Nanobody substitutions against the quinol monooxygenase YgiN

The starting design is a nanobody with this sequence: QWQLVESGGGLVQAGGSLRLSCTASGFTSETDYMGWYRQTAGNEREWVAFISYAGNAQYADSVKGRFTISRDNAKNTVYLQMNSLKPEDTAVYYCAAWDVYRSRKKHWGQGTPVTVSS

It sits against a largely helical face of its target, the quinol monooxygenase YgiN from Cellvibrionaceae: MSEVNLLVRVSAKEEHIEELKAEMRKAQALTHQEAGCIRYQFYQDRKVPHMFYVQECYKDKTAFLAHANSDHMAAYLATTEGMIQSVDMHKVDPV

Folding the sequences together gives this model.
Amino acid sequence: MSEVNLLVRVSAKEEHIEELKAEMRKAQALTHQEAGCIRYQFYQDRKVPHMFYVQECYKDKTAFLAHANSDHMAAYLATTEGMIQSVDMHKVDPV
Amino acid sequence: QWQLVESGGGLVQAGGSLRLSCTASGFTSETDYMGWYRQTAGNEREWVAFISYAGNAQYADSVKGRFTISRDNAKNTVYLQMNSLKPEDTAVYYCAAWDVYRSRKKHWGQGTPVTVSS
């Protein structure tokens, strides 16, 4: 099974930017503890403060399944339910 | 396309119970979340509960201890057991499903009305 690589764009509701950043930091720290996580990094756009990008890489699809079904992923989704305007996700391959 | 069909809504007295169910058809996977949202006229849909494919459940504070979400993956069905119902639980309840590996876009059912009388 090949690596799972995702590029994710997250648009925050403007009144929730700082709250979302705090939850993103928590989610990032917990995701790094997953045995199958190679990379998980949030970025904030320099010009558009409510726009965030996430780079994710997992060893294989089984590793991503463990992430998707983790307690911390479920908790992040629940806590951020009212903070996010939109999410765009792209499955990608390295060139 | 995903299709979600809810059932189990109705009229119940305060303190009573209802069990909602929602069956998904079309595309489903081990990265799916399923959940329940509710809406009153003129307001945004309010999150109630959701559950991961593996069974990790999360609840809004307003329903913790009273509502239980569960799923039967063999039937692609999610349930919401609603106990100790209050008049403020009156709403149209919508089933939602999304896949965290694909688009993360929520897909919605038609809604099932729940009325809790005092």
């Amino acid at each position: 099974m090949s690596e799972v690589n995702l590029l994710v764009r997250v648009s925050a509701k403007e009144e929730h930017i700082e709250e979302l950043k705090a939850e993103m930091r928590k989610a990032q720290a917990l995701t790094h503890q997953e045995a199958g996580c190679i990379r998980y990094q949030f970025y904030q756009d320099r010009k558009v403060p409510h726009m965030f990008y996430v780079q994710e890489c997992y060893k294989d699809k089984t590793a991503f399944l463990a992430h998707a079904n983790s307690d911390h992923m479920a908790a992040y989704l629940a806590t951020t339910e009212g903070m996010i305007q939109s999410v765009d996700m792209h499955k990608v391959d390295p060139v | 396309q995903w299709q979600l069909v809810e059932s189990g809504g109705g009229l119940v007295q305060a303190g009573g119970s209802l069990r909602l169910s929602c069956t998904a058809s079309g595309f489903t996977s081990e990265t799916d979340y399923m959940g329940w949202y509710r809406q009153t006229a003129g307001n945004e849909r309010e999150w109630v509960a959701f559950i991961s494919y593996a069974g990790n459940a999360q609840y809004a504070d307003s329903v913790k201890g009273r509502f239980t979400i569960s799923r039967d993956n063999a039937k692609n069905t999610v349930y919401l057991q609603m106990n100790s119902l209050k008049p403020e639980d009156t709403a149209v309840y919508y089933c939602a499903a999304w896949d965290v590996y694909r688009s993360r876009k929520k897909h919605w059912g038609q809604g099932t009305p729940v009325t809790v009388s005092s």

All structures and binding effects here are computed from modelled interfaces, not measured. Numbering runs sequentially along each chain, not by an antibody scheme.

Of the binder's three loops, CDR1 lies over target residues Phe64, Leu65 and Ala68, while CDR2 follows the surface from Asn69 to Ala78. CDR3 shares Phe64 and reaches the target's strands at Glu56 and Lys91. The binder's framework joins in too, with Tyr37 and Trp47 meeting target Glu81. This design is our first running best, and each candidate is made from, and compared with, the running best of the moment.

1. How would you describe the impact of Y53T/N56D on binding? Prediction: Strongly negative, most likely. In the binder's CDR2, the backbone of Tyr53 hydrogen-bonds to target Asn69, and Asn56 bonds to target Asp71. An aspartate facing Asp71 could be repelled, but the candidate cannot be placed reliably on the target, and this pair does not separate the two substitutions.

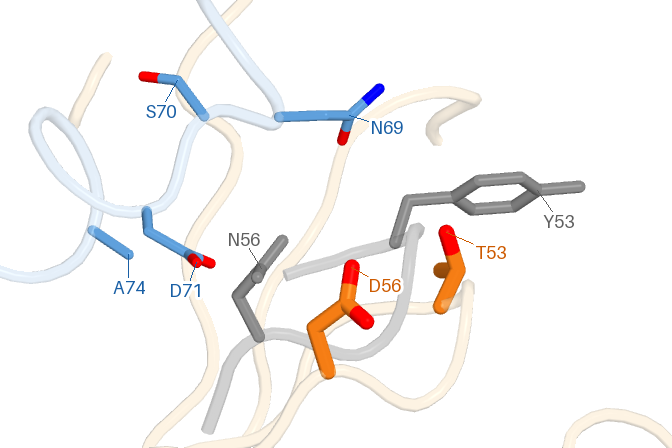
Y53T/N56D near target Asn69 and Asp71, with old side chains in gray, new ones in orange and target residues in blue. The close-ups each come from a single predicted structure, whose polar contacts are dashed; the text goes by what most predictions agree on, which may be fewer bonds.

2. Is K106A a gain or a loss for binding, in your view? Prediction: Seemingly a large loss. Lys106 in CDR3 forms a salt bridge with target Glu81, whereas the short, uncharged alanine makes no lasting contact. We can infer that this acidic part of the target needs a positive partner.

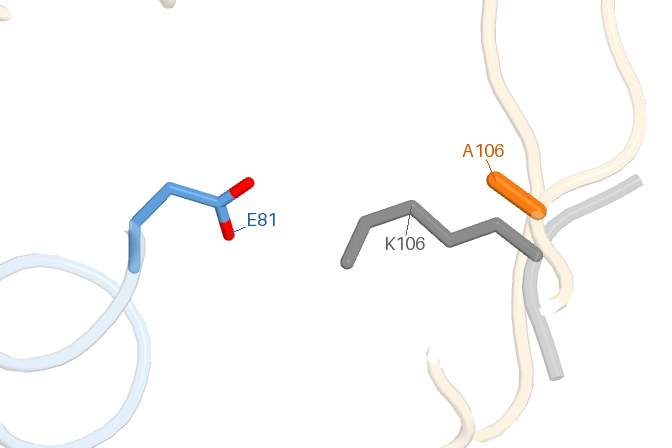
K106A beside target Glu81.

3. Suppose Y33R is introduced into CDR1. What happens to binding? Prediction: It probably weakens sharply. Binder Tyr33 hydrogen-bonds to the target backbone at Ala68 and Ala74 and rests against Ala74 and Leu77. Arginine keeps only the bond to Ala68, and binder Thr31 loses some packing too. A flexible, charged chain seems a poor replacement for a ring on this nonpolar patch, even with a new salt bridge from binder Glu30 to target Lys61.

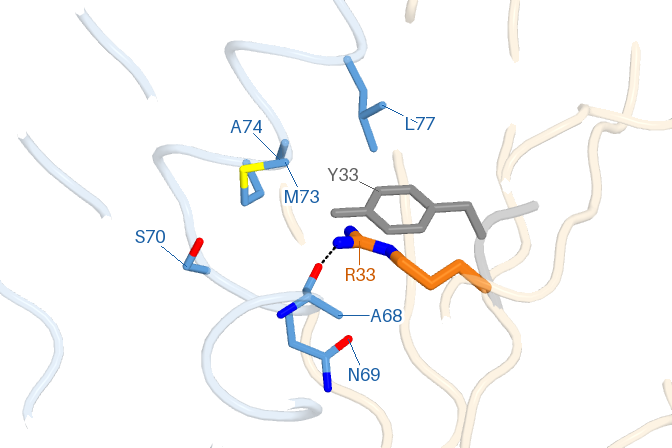
Y33R with target Ala68, Ala74 and Leu77.

4. What is the impact of Y53K/Y101L on binding? Prediction: Very negative, most likely. In CDR2, Lys53 only grazes target Asn69, without the earlier backbone bond. In CDR3, Tyr101 spans target Phe64 and Lys91, while leucine reaches Phe64 alone. Both loops give something up, so we cannot assign the loss to either.

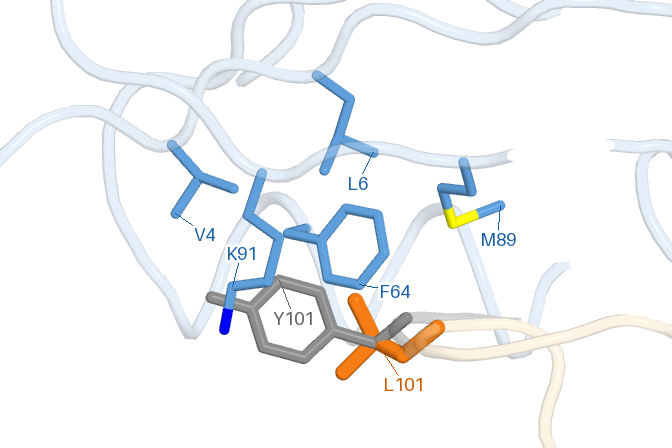
Y101L among target residues including Phe64, Met89 and Lys91.

5. Would you call E30T/Y53I a gain or a loss for binding? Prediction: Seemingly a heavy loss. Glu30 in CDR1 leans on target Leu65 and, like binder Tyr53, bonds through its backbone to target Asn69. Thr30 holds no contact, Ile53 merely brushes Asn69, and binder Ala54 loses its bond there as well. The pair appears to undo the hydrogen-bond network around that asparagine.

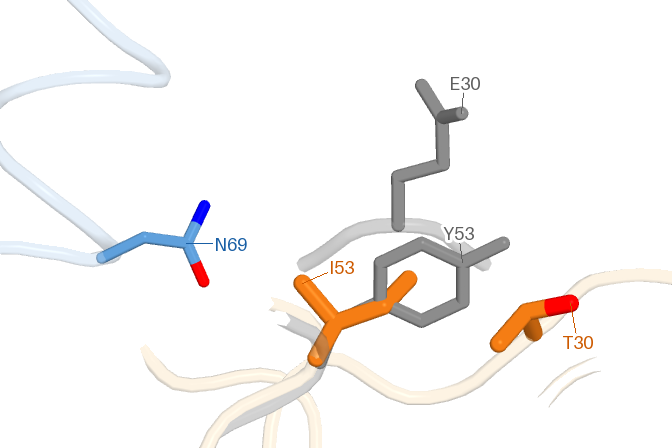
E30T/Y53I near target Asn69, with the old binder laid onto the new pose.

6. Suppose F50P goes into CDR2. What happens to binding? Prediction: It probably becomes much weaker. The ring of binder Phe50 covers target Ala74, Leu77 and Ala78, but proline touches only Ala78. Lost hydrophobic packing is a plausible cause, and proline, which lacks a backbone NH, may also disturb the local fold.

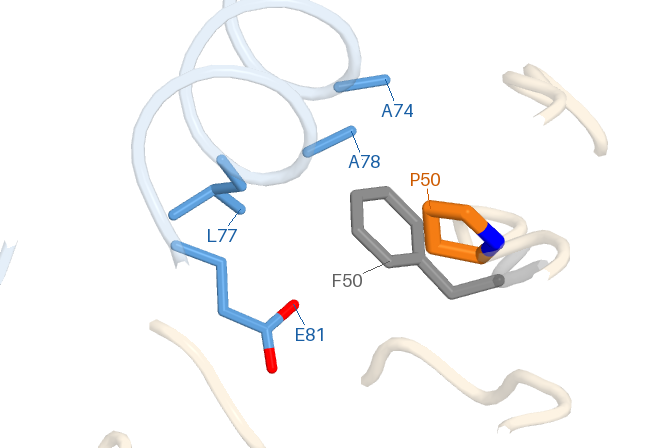
F50P facing target Ala74, Leu77 and Ala78.

7. How would you describe the impact of Y53T alone? Prediction: Strongly negative, most likely. Binder Tyr53 offers a backbone bond to target Asn69, and with threonine there is no dependable pose to inspect. So this substitution is damaging even without N56D. Threonine branches close to the backbone and might reshape the loop, though the contacts cannot establish that.

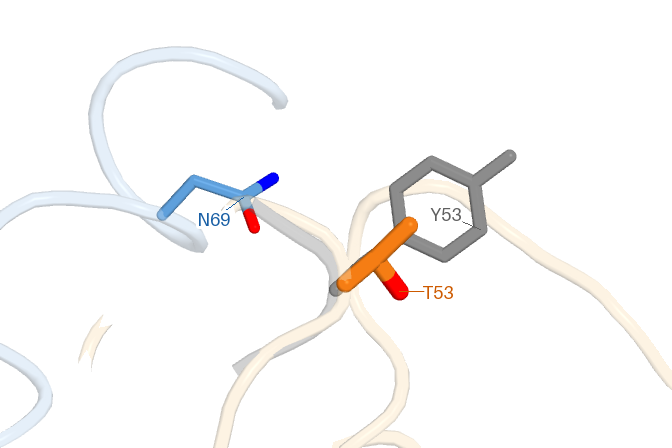
Y53T near target Asn69, with the variant laid onto the earlier design's pose.

8. Is N56V a gain or a loss for binding? Prediction: Seemingly neither; a wash. Binder Asn56 gives up its hydrogen bond to target Asp71, and valine instead nestles against Asp71 and Ala74, while binder Ser52 picks up a bond to target Asn69. These exchanges may roughly cancel. The starting design remains the running best.

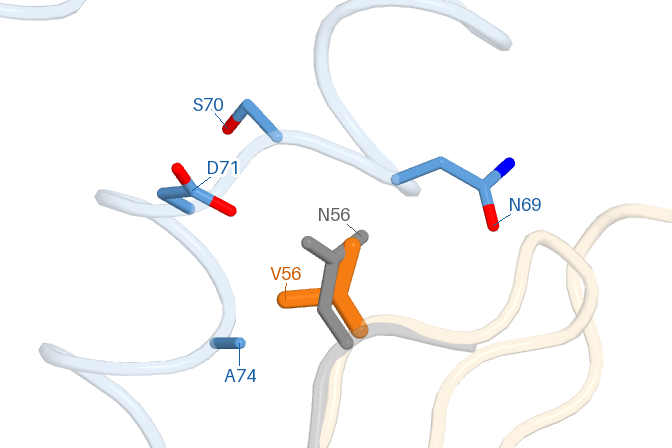
N56V with target Asn69, Asp71 and Ala74.

9. Suppose we make T31S in CDR1. What happens to binding? Prediction: It likely improves. Binder Thr31 presses against target Phe64, Leu65 and Ala68, whereas serine, one methyl group smaller, only skims them. Reduced contact does not itself explain a gain, though the methyl may crowd the helix. T31S is carried forward in the new running best.

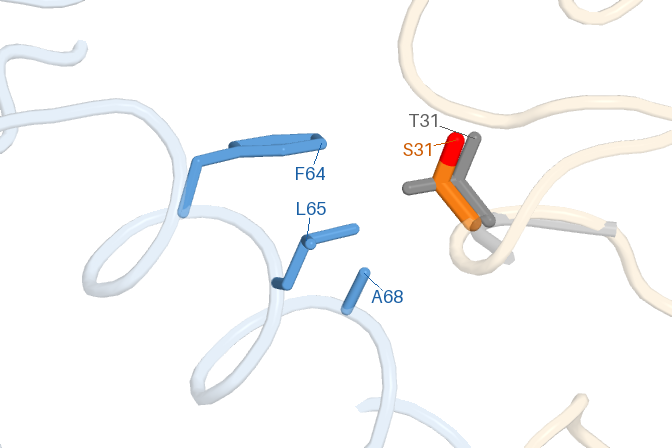
T31S opposite target Phe64, Leu65 and Ala68.

10. What impact do you expect from W98G? Prediction: Very negative, most likely. Trp98 in CDR3 hardly reaches target Leu77, and glycine makes no stable contact. Yet binder Tyr33 also loses its bonds to the target backbone and its packing on Ala74. The tryptophan may therefore support its neighbours, a job that a small, flexible glycine cannot do.

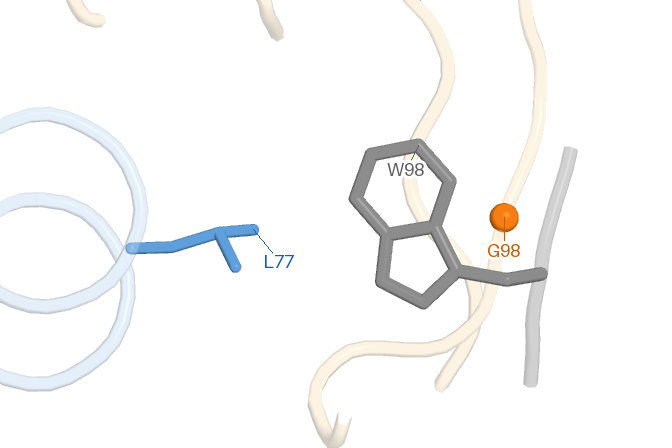
W98G near target Leu77.

11. Is F50Y a gain or a loss for binding, in your view? Prediction: Seemingly a large loss. Binder Phe50 lies on target Ala74, Leu77 and Ala78, whose side chains offer an added hydroxyl no hydrogen-bond partner. Burying that polar group could be costly, but the candidate's placement is too uncertain to confirm it.

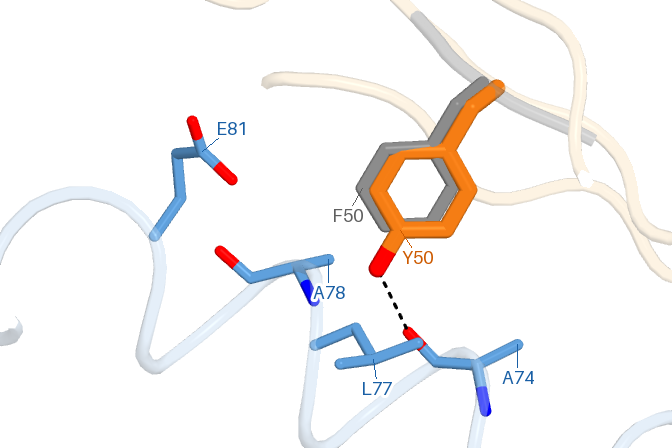
F50Y with target Ala74, Leu77, Ala78 and Glu81.

12. Suppose D32T/Q58R is introduced. What happens to binding? Prediction: It likely strengthens. In CDR2, Arg58 keeps the glutamine's packing on target Ala74, Ala75 and Ala78 and adds a salt bridge to Asp71, while binder Asn56 switches from Asp71 to the backbone of target Asn69. Position 32 in CDR1 has no persistent contact before or after. The salt bridge is an appealing explanation, but neither substitution is tested alone. Both join T31S in the running best.

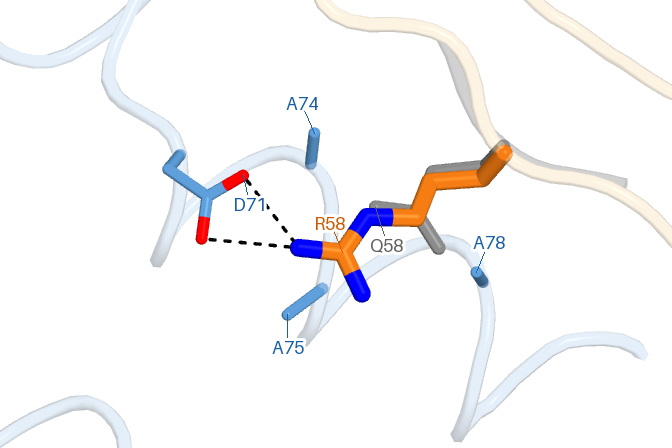
Q58R alongside target Asp71, Ala74, Ala75 and Ala78.

13. How would you describe the impact of R104G on binding? Prediction: Negative, most likely. Arg104 in CDR3 pairs its charge with target Glu56 and lays its long chain against target Val87 and Met89. Glycine does neither. Binder Tyr101 finds new contacts with target Leu6 and Val8, apparently too little to replace this anchor on the strands.

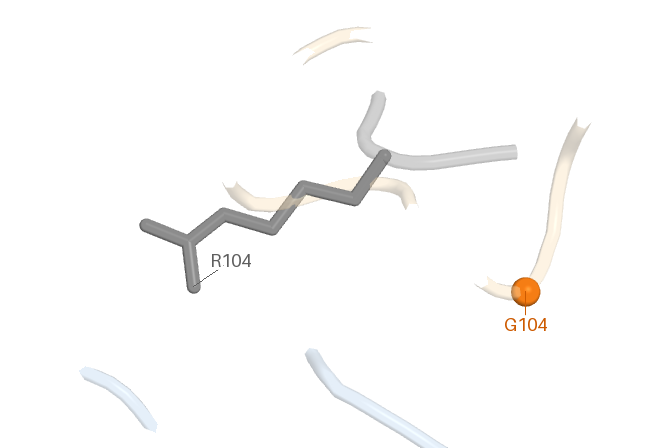
R104G with the old binder laid onto the new pose and no target residue close enough to draw.

14. Would you call S52R/S103D a gain or a loss? Prediction: Seemingly a severe loss. Both binder serines touch the target only lightly. Arg52 in CDR2 gains a salt bridge to target Asp71 and bonds to the backbone of Asn69 and Ser70, while Asp103 in CDR3 just grazes target Met89. However, binder Tyr53 and Ala54 lose their backbone bonds to Asn69. New contacts may be displacing more valuable ones, although the added negative charge could also be responsible.

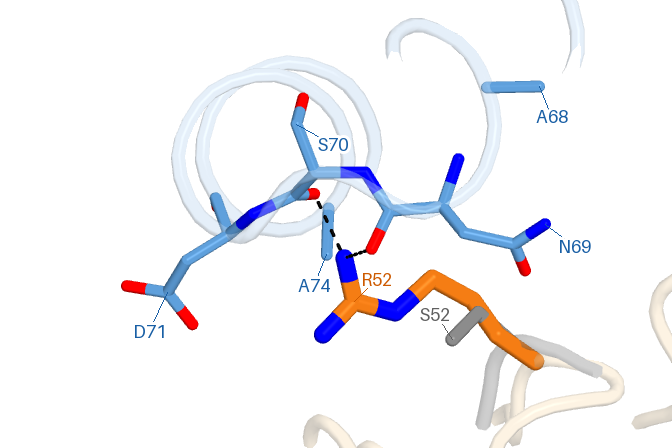
S52R near target Asn69, Ser70 and Asp71.

15. Suppose V100L goes into CDR3. What happens to binding? Prediction: It likely improves. In the running best, Val100 touches target Phe64 and Ala68. Leucine keeps both and extends to Met73 and Leu77, suggesting that the longer nonpolar chain fills this hydrophobic patch more completely. V100L is added to the running best.

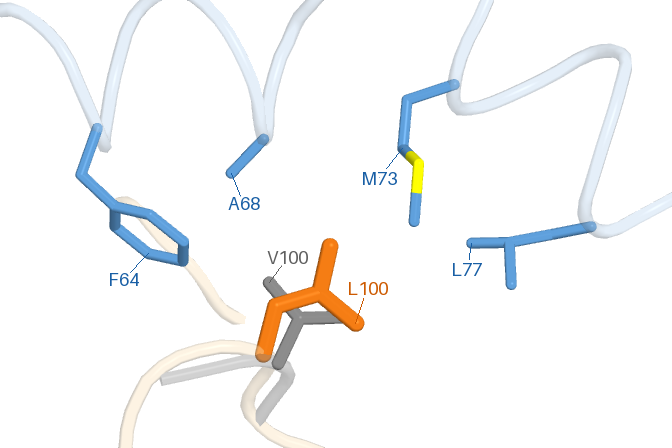
V100L among target Phe64, Ala68, Met73 and Leu77.

16. What is the impact of E30S on binding? Prediction: Negligible, most likely. Binder Ser30 preserves both the glutamate's contact with target Leu65 and its backbone bond to target Asn69. The negative charge thus seems dispensable while those contacts survive. The running best keeps Glu30.

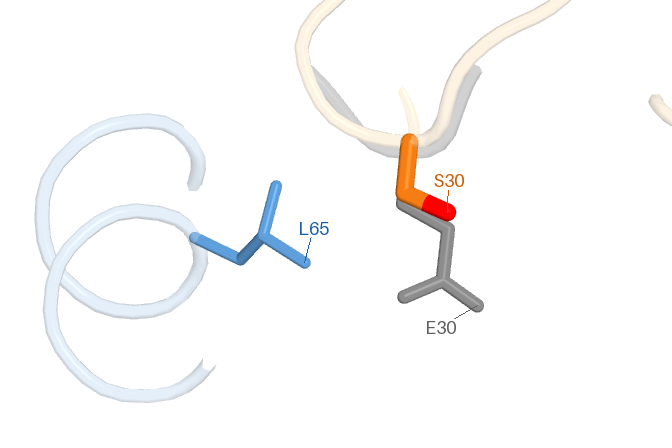
E30S beside target Leu65.

17. Is S103N a gain or a loss for binding? Prediction: Seemingly neither. Serine and asparagine alike only brush target Val87 and Met89, so this CDR3 position appears to contribute little with either neutral, polar side chain. The running best keeps Ser103.

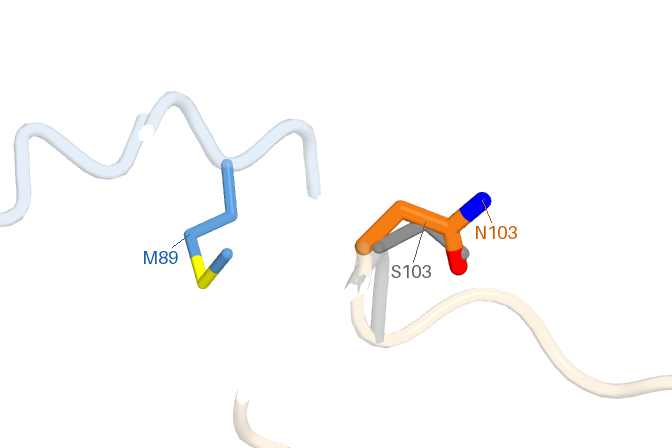
S103N near target Met89.

The overall best is candidate 15, carrying T31S/D32T/Q58R/V100L. Its interface is modelled with confidence, and its predicted binding is far better than that of the start.

Its sequence is: QWQLVESGGGLVQAGGSLRLSCTASGFTSESTYMGWYRQTAGNEREWVAFISYAGNARYADSVKGRFTISRDNAKNTVYLQMNSLKPEDTAVYYCAAWDLYRSRKKHWGQGTPVTVSS

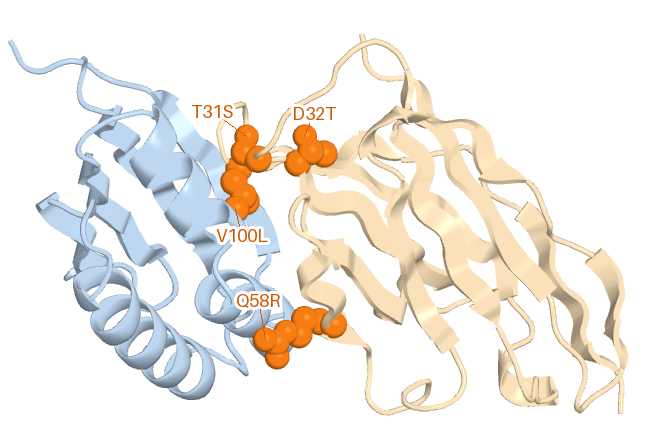
The whole final complex, with the target in pale blue, the binder in pale orange and side chains that differ from the start as orange spheres.

What, then, does this target want from a binder? On its nonpolar helical surface, the predictions favor binder Tyr33 and Phe50 over target Leu77 and the nearby alanines, leucine at binder position 100 reaching from target Phe64 to Leu77, and bulky Trp98 as a likely support. A small serine is preferred to threonine at binder position 31. Binder Tyr37, Trp47 and Tyr101 also line the interface, though none is varied alone.

Around that surface, the predictions favor positive partners for the target's acids: binder Lys106 for Glu81, Arg104 for Glu56, and Arg58, tested only together with Thr32, for Asp71. They also favor keeping Tyr53 and the backbone bonds from binder positions 30, 53 and 54 to target Asn69. There is some latitude in the binder for serine at 30, valine at 56 or asparagine at 103.

They weigh against stripping the binder's charged anchors or Trp98, putting arginine at 33, threonine at 53, or proline or tyrosine at 50, and gaining new contacts at the expense of the network around target Asn69.